# Shaping a minibinder against cytochrome c4

The target is cytochrome c4, an electron-transfer protein, here from Betaproteobacteria. Its binding site spans helices and loops, mixing hydrophobic side chains with charged ones and exposed backbone.

Target sequence: MIRTTAVALLLAASLPAFAAEQAPVQLDLAKAKEIAEGLCVACHGADGNSPTSANPILAGQIPQYLYKQLSNFKSVDGKPPVRDNAIMGGMVAALSDEDMRSLAVYFSQQKMTPSVATNEKLLAEGQALWRKGDFDKGIPACAGCHGPAGAGLPVQYPRLAGQYAEYTVSQLKTFRSHERANDAEKMMRVIAGKLSDPQINAVAEYVAGLR

Starting binder, 77 residues: DYEEEEIENVTVENLEEIIEELKEFAKENKLKMFFGLPKYGIISFYSDDEDDDYTVSFVVPNLIEGEPTTGYIYIIR

Backbone model:
């Protein structure tokens, strides 16, 4: 004598799915602003416009990229973080997942004050790498993934346009050495592994002035 | 300085077909592949025509299993 309620349950089964799909992700941009002004400000500026070339500009960056980096700096279960940096690891240690998501959106909505290119001698080589890559070495055009204006492509490919040349040089070198290894499928490690130091310096200078 | 085309409704499931169509387009236009991670929606071609030097890049920046997304084609001179 099984319950004869099976027919009524079939008609009601579709309603719970709609309710579950309506649950929002909670973001707190007011809290993110407070964290940015208190914790992040010394290195990245309150709005993500870093005052120094060693620390990246975060303003106007793709939010999914920012969240990935914040979470990748964080140690989980005492294990080395996916992206190892002692300073950023310390900064994100006390942040919740909601804090990191909220910070990512907060910084992504800030207006970038881009850096400038200062070494004109590098710009022609930098532009050639950016637009066309290096066919003989199998280096793809950087613009093919990061967009022709370097604005990035959500969700994987960050904005590079206007970023400090010093920061870009450092990141390409740490990809090449595998000190930075948080890139999916080794995309940037494979590319950076093919770049010479002059090529790294040239493309980093070019993107610093790219708008 | 560049041309952009969008390909809508790219999925993990239809990506191989799209990549094969791009390879046929490349053959018809005498383009050579010089970089690719085709399972991850990345393939690049170049023209070695001395009078029309350009690259064609296809990228799917948000490829998620079970979700349709946008792919991008850039023609860059």
């Amino acid at each position: 004598m099984i319950r004869t309620t099976a027919v009524a349950l079939l008609l009601a089964a579709s309603l719970p799915a709609f309710a579950a799909e309506q649950a929002p992700v909670q973001l707190d941009l007011a809290k993110a602003k407070e964290i940015a002004e208190g914790l992040c400000v010394a290195c990245h500026g309150a709005d993500g416009n870093s005052p120094t070339s060693a620390n990246p500009i975060l303003a106007g960056q793709i939010p999914q990229y920012l969240y990935k980096q914040l979470s990748n700096f964080k140690s989980v279960d005492g294990k080395p973080p996916v992206r190892d940096n002692a300073i950023m690891g310390g900064m994100v240690a006390a942040l919740s997942d909601e804090d990191m998501r909220s910070l990512a959106v907060y910084f992504s909505q800030q207006k970038m004050t881009p850096s400038v290119a200062t070494n004109e001698k590098l710009l022609a080589e930098g532009q050639a790498l950016w637009r066309k890559g290096d066919f003989d070495k199998g280096i793809p055009a950087c613009a093919g993934c990061h967009g022709p204006a370097g604005a990035g492509l959500p969700v994987q490919y960050p904005r590079l346009a206007g970023q400090y040349a010093e920061y870009t040089v450092s990141q390409l070198k740490t990809f090449r050495s595998h000190e930075r290894a948080n890139d999916a499928e080794k995309m940037m490690r494979v590319i950076a592994g093919k770049l010479s130091d002059p090529q790294i310096n040239a493309v980093a200078e070019y993107v610093a002035g790219l708008r | 300085d560049y041309e952009e085309e969008e390909i809508e409704n790219v999925t993990v499931e239809n990506l191989e077909e799209i990549i094969e169509e791009l390879k046929e387009f490349a053959k018809e236009n005498k383009l050579k592949m010089f970089f690719g991670l085709p399972k991850y929606g990345i393939i690049s071609f170049y023209s070695d025509d001395e009078d029309d030097d350009y690259t064609v890049s296809f990228v799917v920046p948000n490829l998620i299993e079970g979700e349709p997304t946008t792919g991008y084609i850039y023609i860059i001179r």

Every structure and every change in binding described here is a computational prediction, unconfirmed by measurement. Each round makes one or more substitutions in the baseline, the best binder so far.

## The first strands and the hydrophobic surface

Round 1. Do Tyr2Ile and Phe35Met together impair binding to the target?

Prediction: Yes, severely. In the starting binder, Tyr2 rests on the target's Pro148, while Phe35, on the second strand, covers a hydrophobic patch formed by the target's Pro140, Val190 and Ile191. The variant cannot be placed reliably on the target, so its contacts offer no explanation. The starting design remains the baseline.

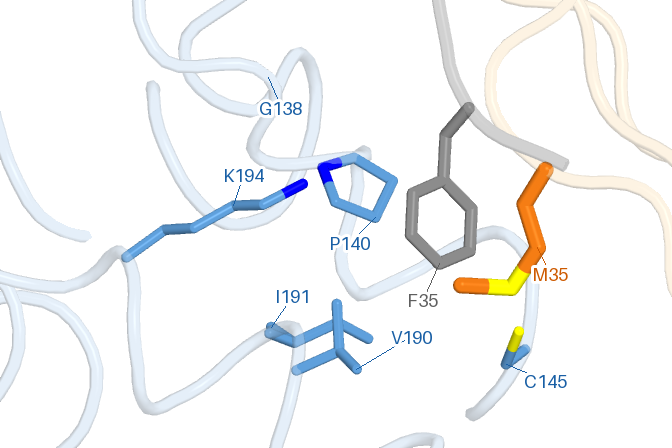
Phe35Met near target Pro140, Val190 and Ile191, with the old side chain gray, the new one orange and target residues blue. Each close-up shows one of several predicted models, with close polar atoms joined by dashes; the description keeps to bonds found in a majority of the models.

Round 2. Does a variant with Asp1Glu and Met33Glu hold the target more tightly?

Prediction: Seemingly yes. Asp1 has a backbone hydrogen bond with the target's Arg131, which Glu1 only grazes. Position 33, previously without a lasting contact, now brushes the target's Phe135. Elsewhere, the binder's Thr55 gains a hydrogen bond to the Arg131 backbone. That may contribute, since the substituted residues' own contacts explain little. Both substitutions enter the baseline.

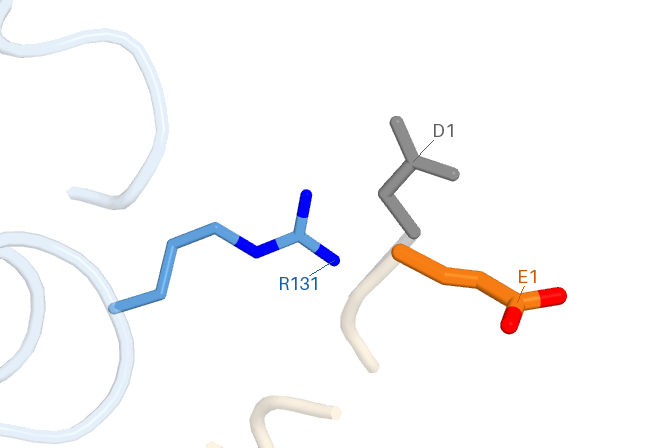
Asp1Glu beside target Arg131.

Round 3. Suppose Tyr46Gln is introduced: what happens to binding?

Prediction: It stays about the same. On the third strand, glutamine lies against the target's Phe135 as tyrosine does, suggesting that this contact needs no aromatic ring. The binder's Asp53 adds a backbone hydrogen bond with the target's Lys132, to no evident benefit. The baseline keeps Tyr46.

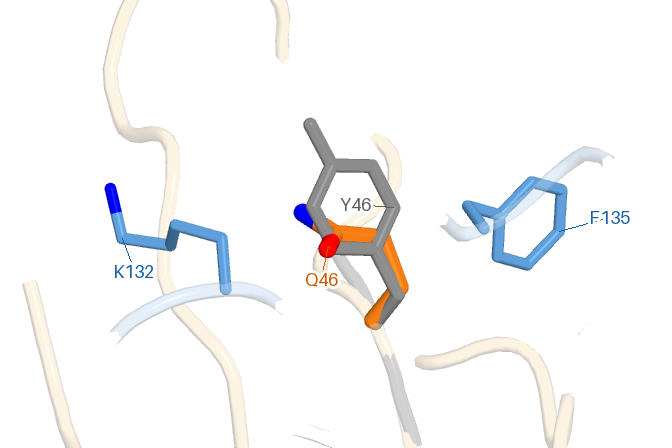
Tyr46Gln with target Lys132 and Phe135.

Round 4. Are Phe35Val and Pro61Val harmful or helpful to the complex?

Prediction: Harmful. Val35 gives up phenylalanine's contacts with the target's Pro140 and Ile191, probably because it is too short. In a binder loop, Val61 retains the target's Leu153 and Tyr157 and adds Pro154, but loses a backbone hydrogen bond with Gln156. Either substitution could be responsible, and neither is kept.

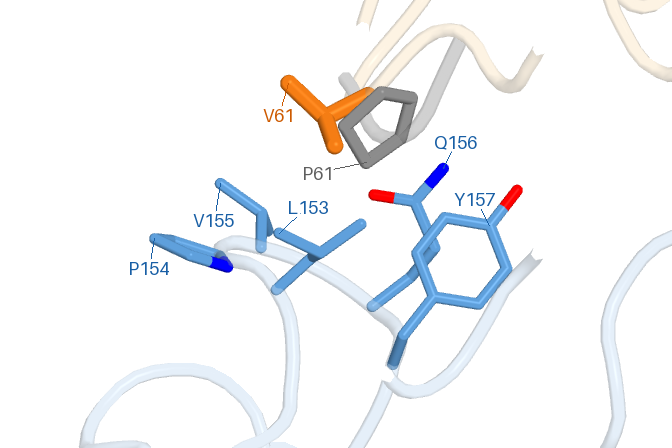
Pro61Val against the target loop from Leu153 to Tyr157.

## Around the target's Phe135 loop

Round 5. Does Phe34Tyr impair binding?

Prediction: No, it improves binding greatly. Phe34, on the second strand, touches the target's Phe135 and Pro140. Tyrosine keeps these, extends to Asp134, Gly138 and Ile139, and hydrogen-bonds to the backbone of Lys132 and Ala141. The binder's Thr55 also reaches Phe135. A hydroxyl is the only chemical addition, so anchoring to the target's backbone probably explains the gain. This variant becomes the baseline.

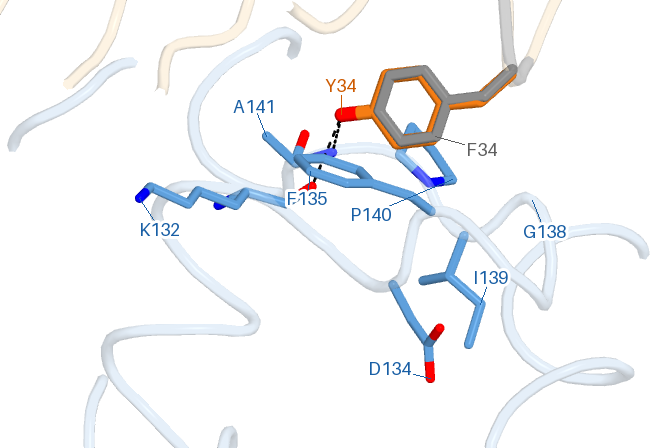
Phe34Tyr among target Lys132, Phe135, Pro140 and Ala141, with the old binder overlaid on the new pose.

Round 6. Do Tyr34Gln, Leu37Met and Tyr46Lys together tighten the binder's grip?

Prediction: Seemingly yes. Gln34 covers less of the target loop than tyrosine but still hydrogen-bonds to its backbone, now at Lys132 and Ile139. Met37 keeps leucine's contact with the target's Met187 and adds Glu185. Lys46 stays on the target's Phe135, which the binder's Lys32 joins as Thr55 leaves. The credit cannot be divided among the substitutions, and all three pass into the baseline.

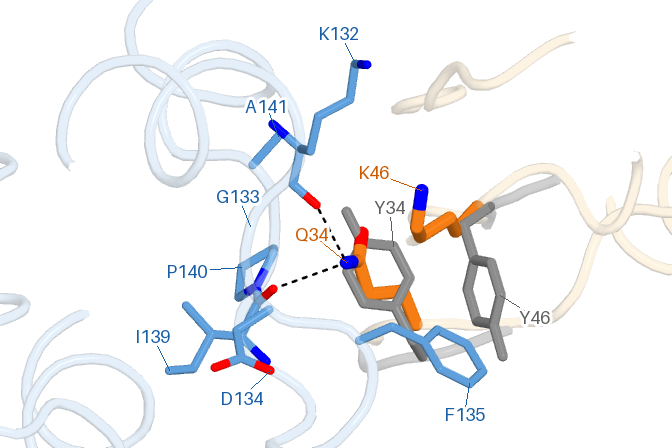
Tyr34Gln and Tyr46Lys near target Lys132, Phe135, Ile139 and Pro140.

## Beside the target's Arg131 and Lys132

Round 7. If Tyr2Trp and Ile76Gln are introduced, what happens to binding?

Prediction: It decreases sharply. Trp2 keeps the target's Pro148 and adds Ala143. On the fifth strand, Gln76 loses isoleucine's contact with Ala143 but forms hydrogen bonds with Arg131. Other binder contacts lapse: Tyr40 with Met187, Lys46 with Phe135, and Asp53's backbone hydrogen bond with Lys132. The local gains may come at the expense of the overall fit. The baseline stands.

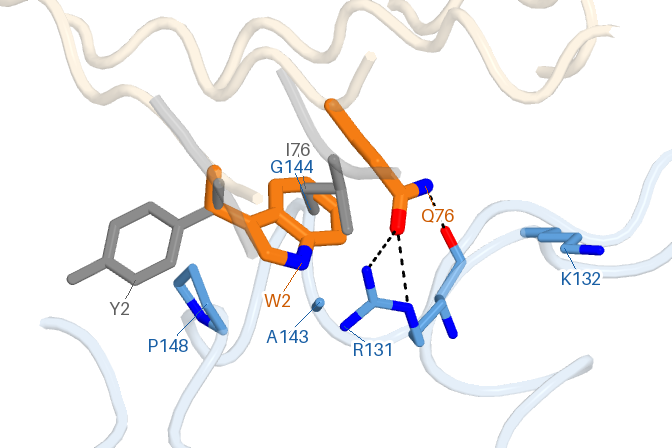
Ile76Gln and Tyr2Trp with target Arg131, Ala143 and Pro148.

Round 8. Is the pairing of Glu1Met and Thr55Ala harmful or helpful?

Prediction: Very harmful. Position 1 merely skims the target's Arg131 either way. Thr55, on the fourth strand, hydrogen-bonds to the Arg131 backbone and leans on Lys132, whereas alanine, smaller and without a hydroxyl, does neither. Contacts shift elsewhere too, with the binder's Ser57 leaving the target's Gly144 and its Ile76 leaving Ala143. Thr55Ala seems the likelier cause, though it is not isolated. Both are discarded.

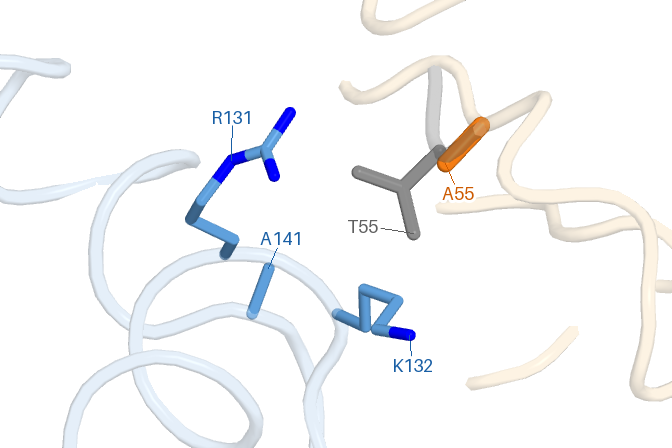
Thr55Ala near target Arg131, Lys132 and Ala141.

## The Met187 helix and the Leu153 loop of the target

Round 9. Do Lys32Leu, Met37Gln and Ser57Pro impair binding?

Prediction: Yes, badly. Leu32 still meets the target's Phe135, and Pro57 still meets Gly144. Gln37, however, trades methionine's packing against Glu185 and Met187 for glancing contact with Met187 and Val190. A polar amide may suit that surface poorly, and proline, lacking a backbone NH, may disturb the fourth strand. The baseline is unchanged.

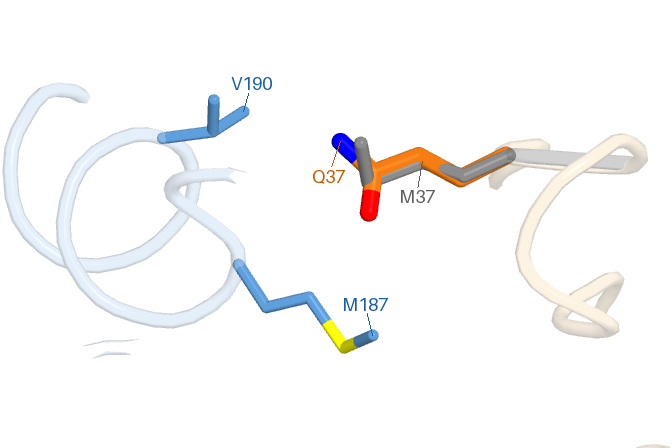
Met37Gln near target Met187 and Val190, with the old binder overlaid on the new pose.

Round 10. Does a variant with Glu33Gln, Phe35Met and Val60Ile hold on more tightly?

Prediction: Seemingly not; its grip loosens greatly. Positions 33 and 60 remain at the fringe of the interface. Met35 keeps the target's Pro140 and Ile191 but loses Val190, and contacts rearrange around the target's Leu153 and Tyr157. A flexible chain may fill the patch less well than a flat ring, although the accompanying substitutions cloud that inference. None is retained.

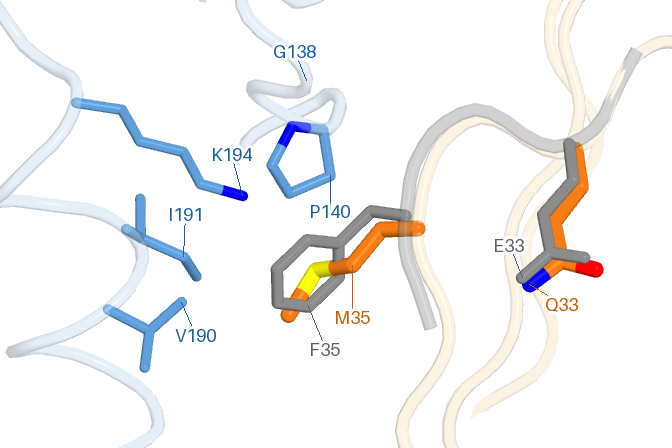
Phe35Met and Glu33Gln with target Pro140, Val190 and Ile191.

Round 11. Suppose Pro61Leu is made alone: what happens to binding?

Prediction: It stays roughly put. Leucine keeps the target's Leu153 and Pro154 but loses Tyr157 and the backbone hydrogen bond with Gln156. The binder's Val60 and Asn62 form backbone hydrogen bonds with Gln156 instead, perhaps compensating. This tolerance hints that Phe35Val is the costlier substitution in round 4. The baseline keeps proline.

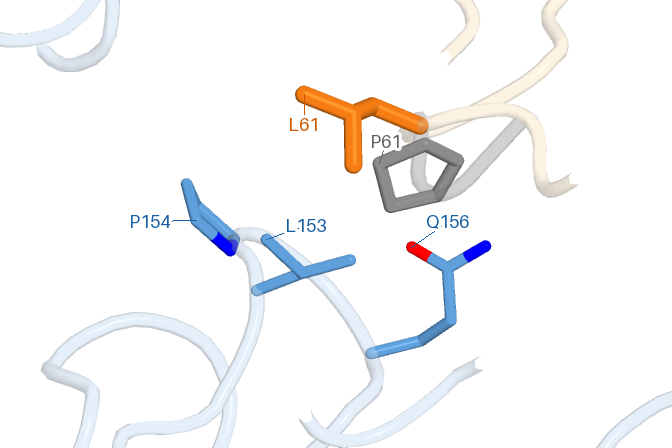
Pro61Leu beside target Leu153, Pro154 and Gln156, with the old binder overlaid on the new pose.

Round 12. Do Val59Trp and Asn62Ile harm or help the complex?

Prediction: They harm it greatly. In the baseline, Val59 sits against the target's Cys145 and Tyr157, and Asn62 against Val155. No trustworthy arrangement emerges for the variant, so its contacts are unknown. Tryptophan may be too bulky for valine's place, but that is conjecture. The baseline stays.

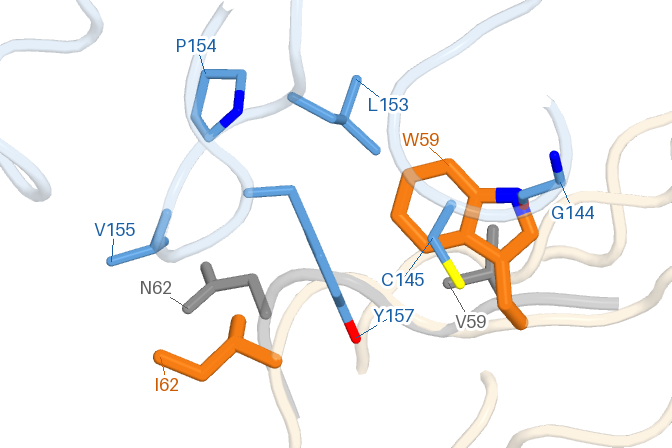
Val59Trp and Asn62Ile with target Cys145, Val155 and Tyr157.

Round 13. Does Phe35Lys impair binding?

Prediction: Yes, severely. Lysine finds no stable contact where the ring covers the target's Pro140, Val190 and Ile191. Next door, the binder's Gln34 loses its hydrogen bonds to the Lys132 and Ile139 backbone. A charged group probably cannot settle on this hydrophobic patch, and the ring may also help position its neighbour. Phe35 remains.

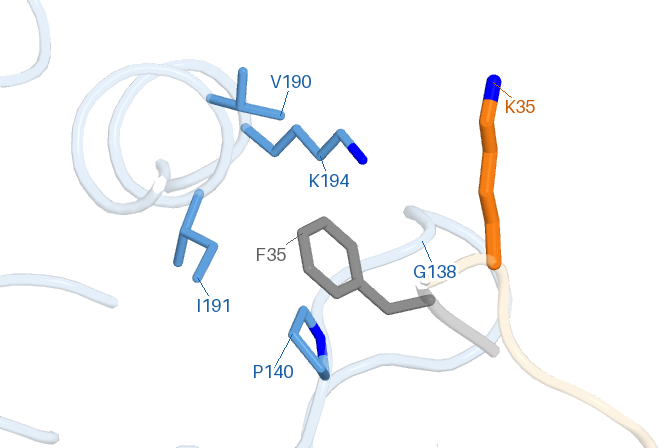
Phe35Lys near target Pro140, Val190, Ile191 and Lys194.

Round 14. Does the Asn62Asp variant grip the target more tightly?

Prediction: Seemingly not; its grip stays similar. These side chains have nearly the same shape, and both touch the target's Val155. The added charge appears to matter little in this binder loop, and the baseline keeps asparagine.

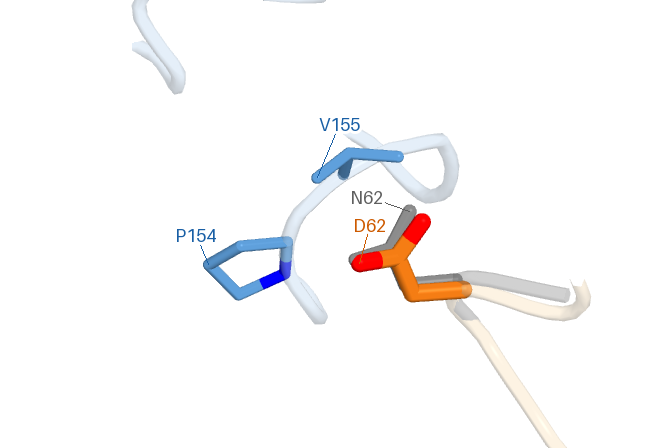
Asn62Asp beside target Pro154 and Val155.

Round 15. With Phe35Leu and Met37Gln introduced, what happens to binding?

Prediction: It falls steeply. Leu35 retains the target's Pro140 but loses Val190 and Ile191, while Gln37 retains Met187 but loses Glu185. The binder's Gln34 also stops packing against Ile139, and its Val59 against Cys145. Hydrophobicity alone may not suffice at position 35, though Met37Gln could share the blame. Neither is adopted.

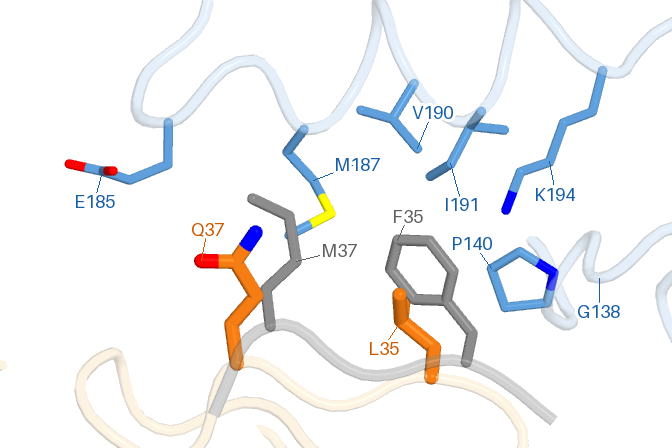
Phe35Leu and Met37Gln with target Pro140, Glu185, Met187, Val190 and Ile191.

## The interface as a whole

The best design is the baseline from round 6, predicted to bind far better than the start. It carries Asp1Glu, Met33Glu, Phe34Gln, Leu37Met and Tyr46Lys.

Final binder: EYEEEEIENVTVENLEEIIEELKEFAKENKLKEQFGMPKYGIISFKSDDEDDDYTVSFVVPNLIEGEPTTGYIYIIR

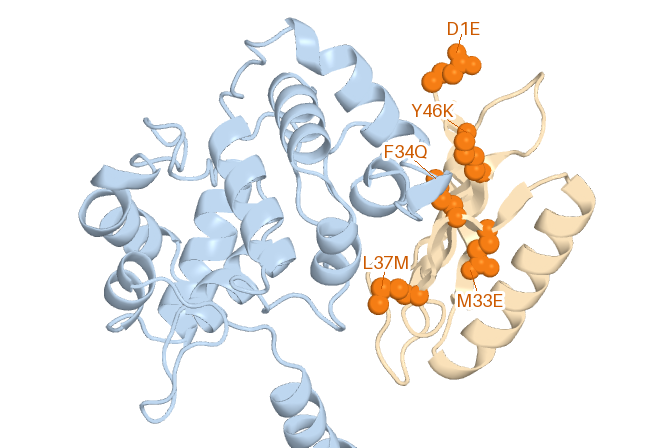
The final complex, with the target pale blue, the binder pale orange and side chains that differ from the start as orange spheres.

What, then, does this target want? The predictions favor a second strand that pairs hydrogen bonding with hydrophobic packing. At binder position 34, they favor a side chain that bonds to the target's backbone around the Phe135 loop: tyrosine has direct support, and glutamine succeeds alongside other substitutions. At 35, they favor phenylalanine over the target's Pro140, Val190 and Ile191. Every variant replacing it fares worse, though only lysine is tried alone.

With less certainty, they favor methionine or leucine at 37 against the target's Met187, threonine at 55 beside Arg131 and Lys132, a compact valine at 59, and keeping Tyr2 and Ile76. Binder positions 46, 61 and 62 tolerate some change. Above all, they argue against lysine or a smaller side chain at 35 and, from combined substitutions only, against glutamine at 37, alanine at 55, proline at 57 and tryptophan at 59.